# A minibinder against GarA, swap by swap

The binder covers a patch of strands and loops on the glycogen accumulation regulator GarA, where a largely nonpolar center is bordered by charged side chains. All structures and binding effects here are computed from modelled interfaces, not measured.

Target sequence: MILKLTPLIKGSGPSILLQRPIYLVGRHRECDLRLDLPKISRRHCCLALAYDRLFIRDLGSRNGVRVNGRDVAETQLFRGDEIAIGPLIFRVEEEIPRGASPSPASASRRTSASPQGADEPPEIDLVPLDDV

Starting binder, 81 residues: QPKFTEKELRELIEHNANMVYRFYKENPEEGKELFKTIFDMLIKYFGVKKKEIKKNIKKFLKKMKKEGGDVSFELEYIEKQ

This is the structural model for those sequences.
Amino acid sequence: MILKLTPLIKGSGPSILLQRPIYLVGRHRECDLRLDLPKISRRHCCLALAYDRLFIRDLGSRNGVRVNGRDVAETQLFRGDEIAIGPLIFRVEEEIPRGASPSPASASRRTSASPQGADEPPEIDLVPLDDV
Amino acid sequence: QPKFTEKELRELIEHNANMVYRFYKENPEEGKELFKTIFDMLIKYFGVKKKEIKKNIKKFLKKMKKEGGDVSFELEYIEKQ
Repeated sequence: MILKLTPLIKGSGPSILLQRPIYLVGRHRECDLRLDLPKISRRHCCLALAYDRLFIRDLGSRNGVRVNGRDVAETQLFRGDEIAIGPLIFRVEEEIPRGASPSPASASRRTSASPQGADEPPEIDLVPLDDV
Repeated sequence: QPKFTEKELRELIEHNANMVYRFYKENPEEGKELFKTIFDMLIKYFGVKKKEIKKNIKKFLKKMKKEGGDVSFELEYIEKQ
């Protein structure tokens, strides 16, 4: 199982795959997840991914951390939770790789030649190469 | 429960120790607090034994001292744990 943070504010960036056990989150350039915005503290919070459990801990940030609208000092996160880190809002989601299983049979889904409607812009998915 | 290899755990500890040290150089109190936080999280959430953390952090701190870093606080903190 791979968890990701999906930004809910348009234009705030791509989804963030949680592939490290600990992320220091903050404005400081040395943070593992750098969020360079004025309302984000230098060391804002930590994310800890312990196997299949995800935790968030506020580090005494100025604007705090909210989970599902509530201020928290430290809590476990579950799929579907919405977290606010300063002005940024993310949803905790499970990354479902193409092929959703160890089977490689459903690996490739997209080519540049995919037929699409004339009024719809082309969509090209970046397929994670996940052989687990 | 824990599925980290010894190599993965070592890399995790070294990465975080290096990050903490860089914060320490800018603001020693901020660095000390971050160091304590990371140490606690490794034990609390990941079940890493204190001796294993101490071993890997000491190795990293010796490397930093060799490069001219001042690691007095980190060494003293570890010995108290």

Two binder helices lie across target P21, I22, L24 and A48. Each mutant is made from, and compared with, the incumbent, the best design so far. Residues belong to the binder unless marked as the target's.

## F46Y

Should we expect F46Y to boost binding? No, a decline is predicted. F46, on helix 2, nestles among target P21, I22, A48, L49 and A50. Tyrosine keeps these neighbors and hydrogen-bonds to the backbone of target P21 and L49, but a backbone bond to target Y51 disappears. The new bonds may not repay the cost of burying a hydroxyl.

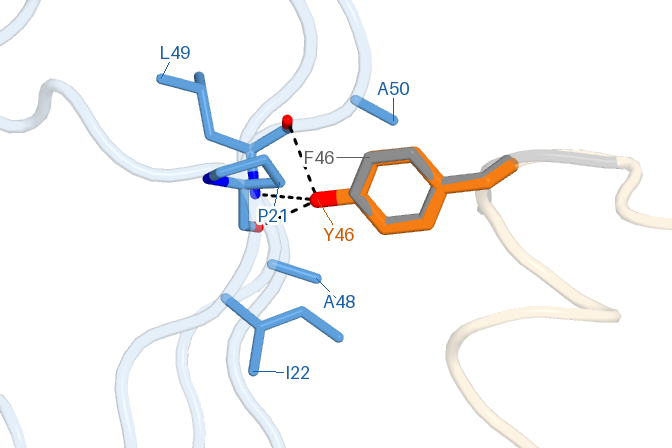
F46Y among target P21, I22, A48, L49 and A50, with the old binder overlaid on the new pose, the old side chain gray, the new orange and target residues blue. Here and below, any dashes link polar atoms that lie close in one sampled model; the discussion ignores those that don't recur across predictions.

## M19Y

Is M19Y good or bad for binding? Bad, by prediction. M19, on helix 1, rests against target L24. Tyrosine also reaches target E30 and D32, bonding to the former's backbone, but the binder shifts, perhaps to accommodate the ring.

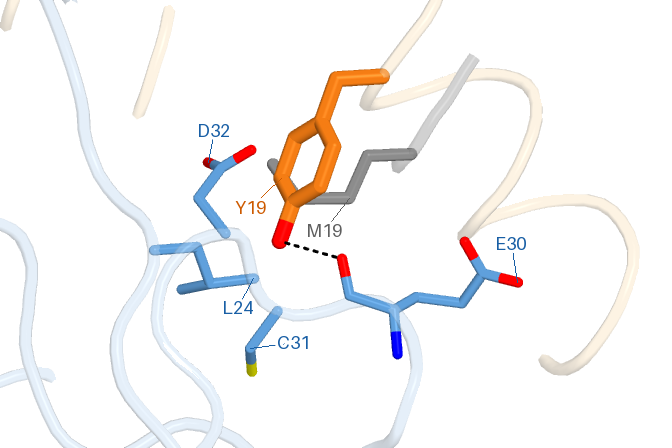
M19Y beside target L24, E30, C31 and D32.

## P2I+F4W+F23Y

Does P2I+F4W+F23Y weaken binding? Yes, predicted binding falls sharply. In the incumbent, loop residues P2 and F4 touch target Y51, while F23 on helix 1 meets target L24, H28, E30 and R43. The mutant cannot be placed reliably, and no single swap can be blamed.

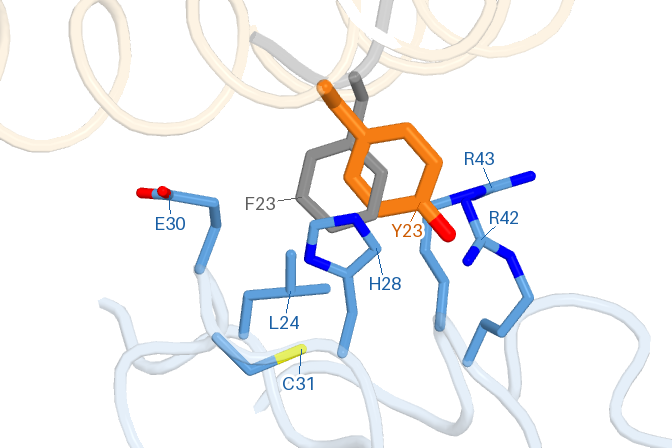
F23Y overlaid on the earlier pose, near target L24, H28, E30 and R43.

## T37V

Would T37V be worth keeping? Not especially: predicted binding barely changes, and the incumbent stays. On helix 2, valine preserves threonine's contact with target L59 and adds target R57, suggesting that the hydroxyl is dispensable.

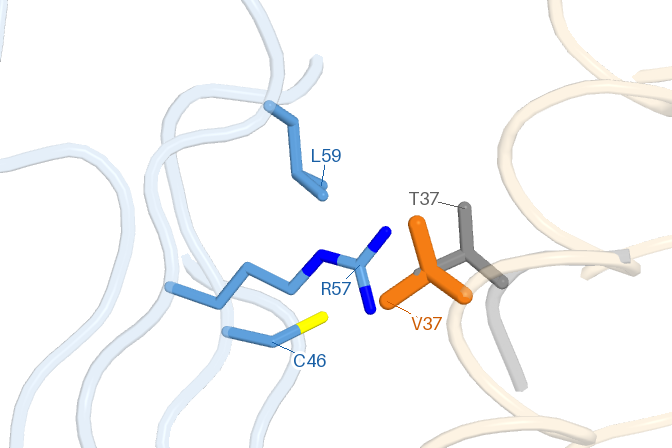
T37V near target C46, R57 and L59.

## F4Y+E26A+K44M

Does F4Y+E26A+K44M push affinity up or down? Down, in the model. Y4 keeps the loop's contacts with target P21 and Y51. However, A26 on helix 1 gives up a hydrogen bond to target H28 and a salt bridge to target R42, and M44 on helix 2 loses the bridge to target E74. These losses are plausible causes, though none is isolated.

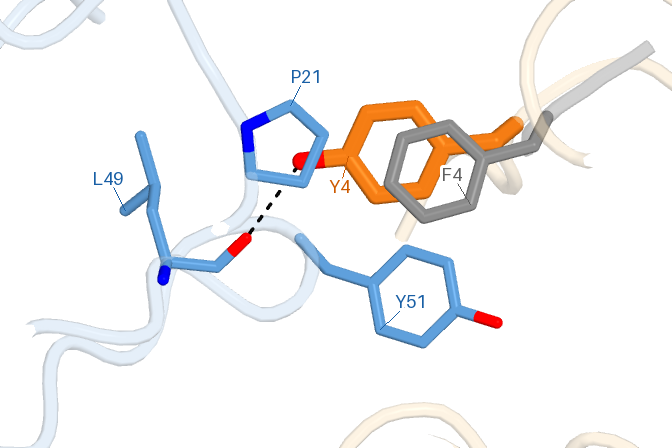
F4Y beside target P21, L49 and Y51.

## M19N

Is M19N likely to boost binding? No, expect a decline. Asparagine trades packing against target L24 for a hydrogen bond to target D32. The binder moves, and F4 leaves target P21. A polar group seems a poor substitute for nonpolar surface here.

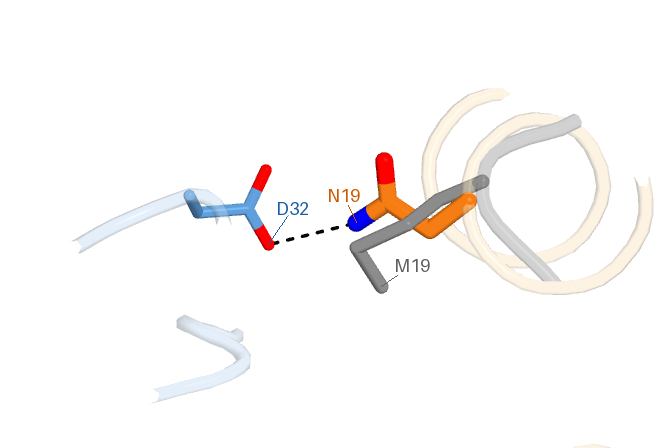
M19N near target D32, with the old binder overlaid on the new pose.

## M19I

Good or bad for binding: M19I? Good, by prediction, and it becomes the incumbent. Isoleucine only grazes target L24, E30 and D32, while E26 gains a salt bridge to target R29. A compact nonpolar residue may help the helix settle, though its own contacts do not explain the gain.

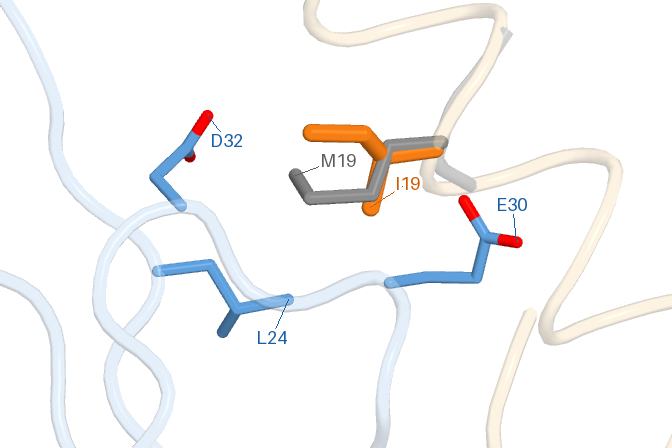
M19I beside target L24, E30 and D32.

## Q1S+R22M+E30K

Does Q1S+R22M+E30K weaken binding? Yes, the predicted loss is large. Position 1 hardly reaches the target either way. M22 on helix 1 loses the salt bridge to target E30. On helix 2, replacing the binder's own E30 removes a bridge to target R42 and puts a positive charge beside target R43. Repulsion is a likely contributor, but the swaps are not separated.

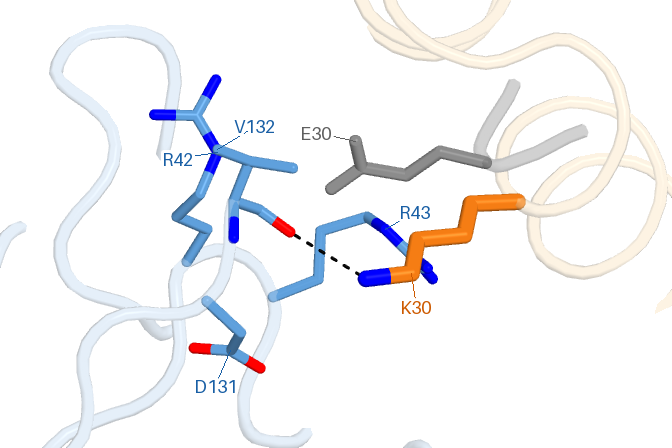
Binder E30K with target R42, R43, D131 and V132.

## E26W+L34Y+K44Y

If adopted, would E26W+L34Y+K44Y be worth keeping? No, predicted binding declines steeply. The swaps remove the charges pairing E26 with target R29 and R42, and K44 with target E74. They also enlarge L34, which lies on helix 2 against target L24 and R43. Lost pairing or crowding could be responsible, but the mutant's placement is too uncertain to tell.

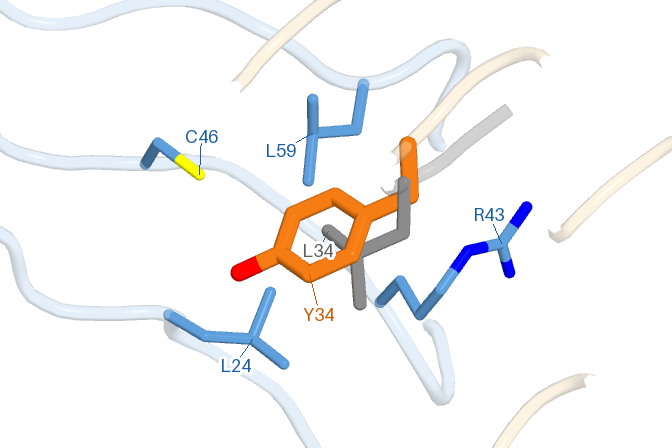
L34Y with target L24, R43, C46 and L59.

## R22K

Which way does R22K push affinity? Up, in the model, making this the new incumbent. Lysine keeps both the packing and the salt bridge that arginine makes with target E30, so the contacts leave the improvement unexplained.

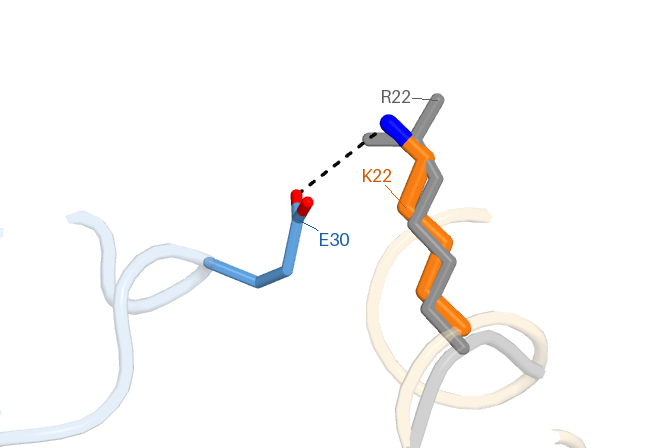
R22K beside target E30.

## H15E+D40Y+M41I

Should we expect a boost from H15E+D40Y+M41I? No, expect weaker binding. On helix 1, E15 replaces hydrogen bonds to target R20 and D32 with a salt bridge to that arginine. On helix 2, Y40 trades a bridge to target R57 for packing and a hydrogen bond to target E74, while I41 keeps target C46 but exchanges target A48 for I22. The binder shifts and P2 and F4 lose contacts, possibly outweighing the additions.

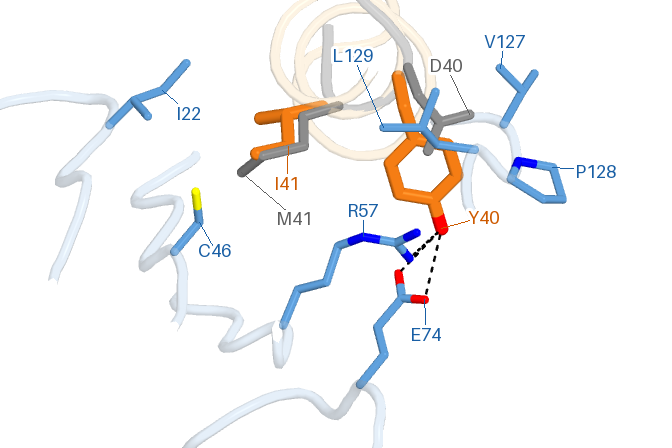
M41I and D40Y near target I22, C46, R57 and E74, with the old binder overlaid on the new pose.

## N18G+K22A+I38Y

Is N18G+K22A+I38Y good or bad for binding? Good, by prediction, and all three swaps carry forward. Position 18 on helix 1 has no lasting target contact before or after. A22 still touches target E30, without the salt bridge. On helix 2, Y38 leans against target I22, which isoleucine only brushed. Fuller packing may help, though the gain belongs to the trio.

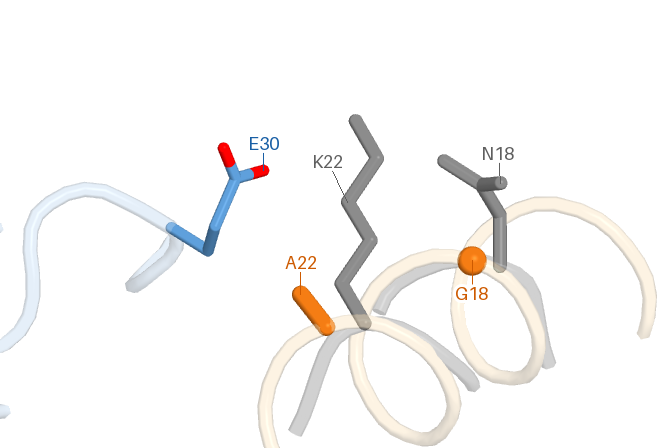
K22A and N18G with target E30.

## Y45F

Does Y45F weaken binding? No, predicted binding looks unaffected, and the incumbent stays. This helix 2 ring still covers target A48 and F55, although its hydrogen bonds to target R53, R57 and E74 vanish. The ring appears to matter more than the hydroxyl.

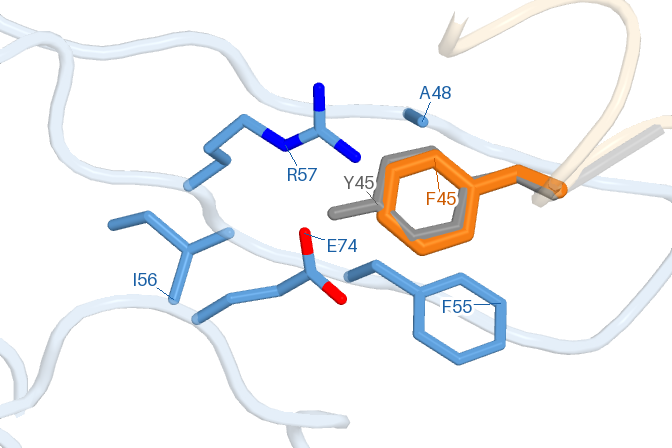
Y45F near target A48, F55, R57 and E74.

## Y38L

Would Y38L be worth adopting? No, predicted binding declines. Both side chains touch target I22, so the partner is unchanged. Tyrosine's broad ring may cover it better than a smaller aliphatic group does.

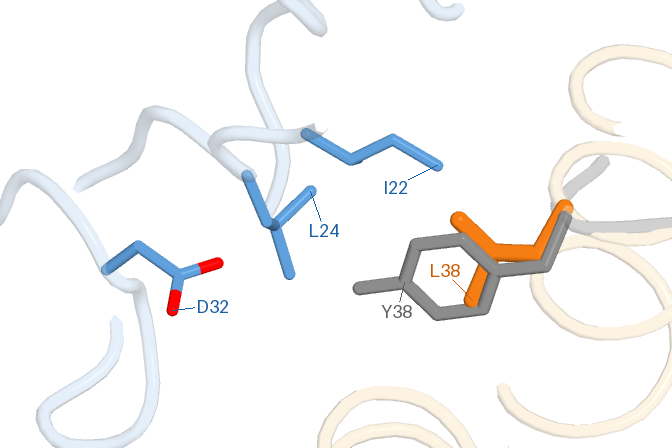
Y38L near target I22, L24 and D32.

## F46Y

On the present incumbent, does F46Y move affinity up or down? Down again, by prediction. Tyrosine bonds to the backbone of target P21 and L49 as before, this time losing contact with target A48. A decline in both backgrounds suggests that this pocket prefers a plain nonpolar ring.

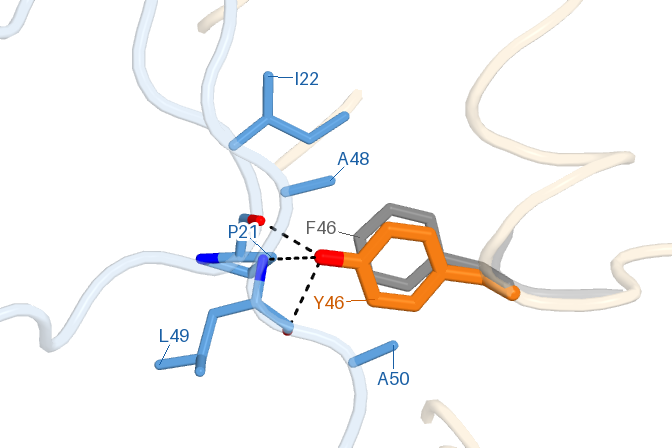
F46Y among target P21, I22, A48, L49 and A50, with the old binder overlaid on the new pose.

## F4L

Should F4L boost binding? No, expect no real change, so F4 stays. Leucine only skims target P21, where phenylalanine sits against it, suggesting that this loop contact can loosen at little cost.

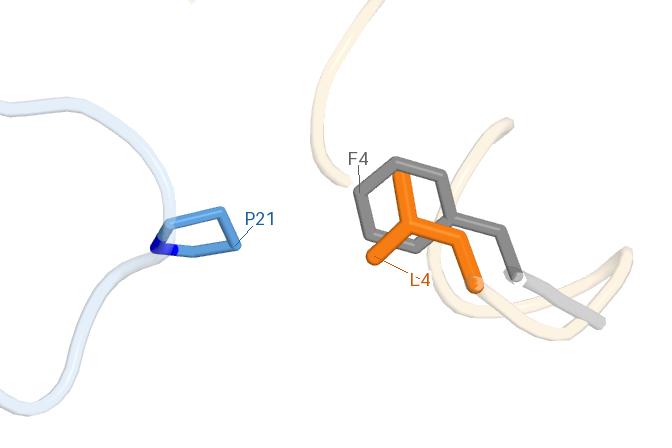
F4L beside target P21.

## I19R

Good or bad for binding: I19R? Bad, in the model. Arginine replaces isoleucine's light contacts with salt bridges to target E30 and D32 and a bond to the former's backbone. As with tyrosine and asparagine here, the new polar bonds may not compensate for displaced water.

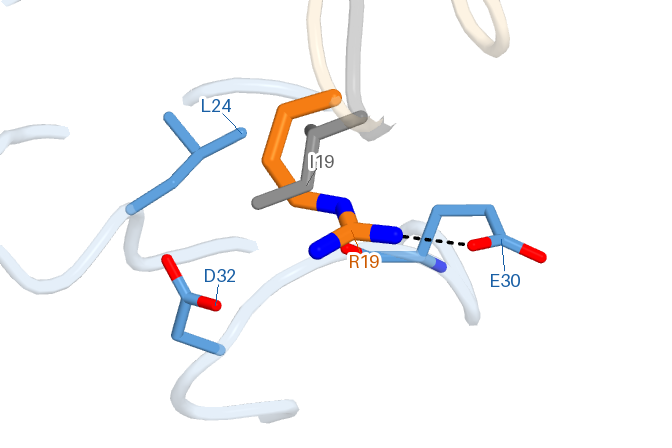
I19R near target L24, E30 and D32.

## I19M

Does I19M weaken binding? No, it looks unaffected in the prediction, and I19 stays. Methionine lies against target L24, E30 and C31, making fuller contact to no evident benefit. Isoleucine's earlier advantage may depend on the surrounding sequence, which has since changed.

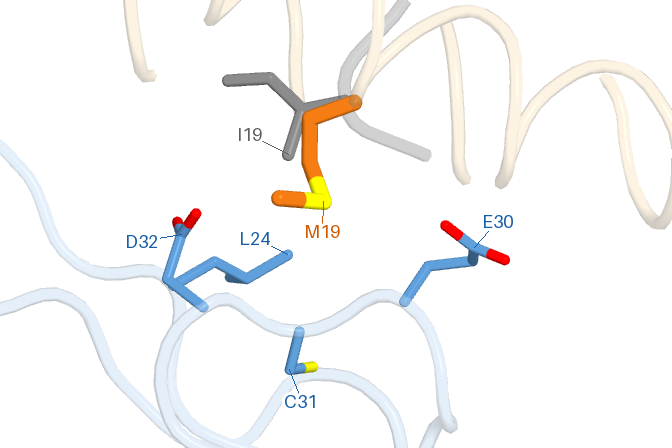
I19M beside target L24, E30, C31 and D32.

## N18G+M19I+R22A+I38Y

The best design overall carries these swaps relative to the start. Its predicted binding is far better, and its interface is modelled with confidence.

Final binder: QPKFTEKELRELIEHNAGIVYAFYKENPEEGKELFKTYFDMLIKYFGVKKKEIKKNIKKFLKKMKKEGGDVSFELEYIEKQ

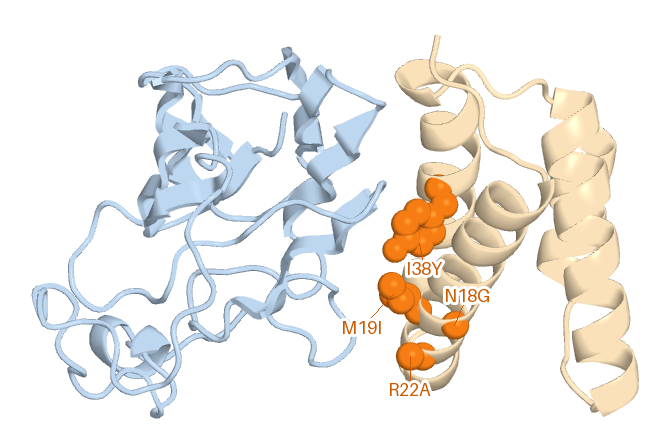
The final complex, with the target pale blue, the binder pale orange and side chains that differ from the start as orange spheres.

## What this target wants

The predictions favor nonpolar packing across the center: phenylalanine at binder position 46 in the pocket by target P21 and A48, an aromatic ring at 45 over target F55, and tyrosine rather than leucine at 38 against target I22. Position 19 does best with isoleucine or methionine. F23, L34 and M41 complete the modelled core, though they change only alongside other swaps.

At the rim, the favored designs keep binder E26 and E30 near target R42, D40 facing target R57, and K44 facing target E74, again on evidence from combined swaps. Position 22 can do without its salt bridge, while 4 tolerates leucine and 37 valine.

The predictions argue against tyrosine at 46, polar or charged side chains at 19 and, less certainly, a positive charge beside target R43. Extra hydrogen bonds alone are no reason to expect tighter binding on this surface.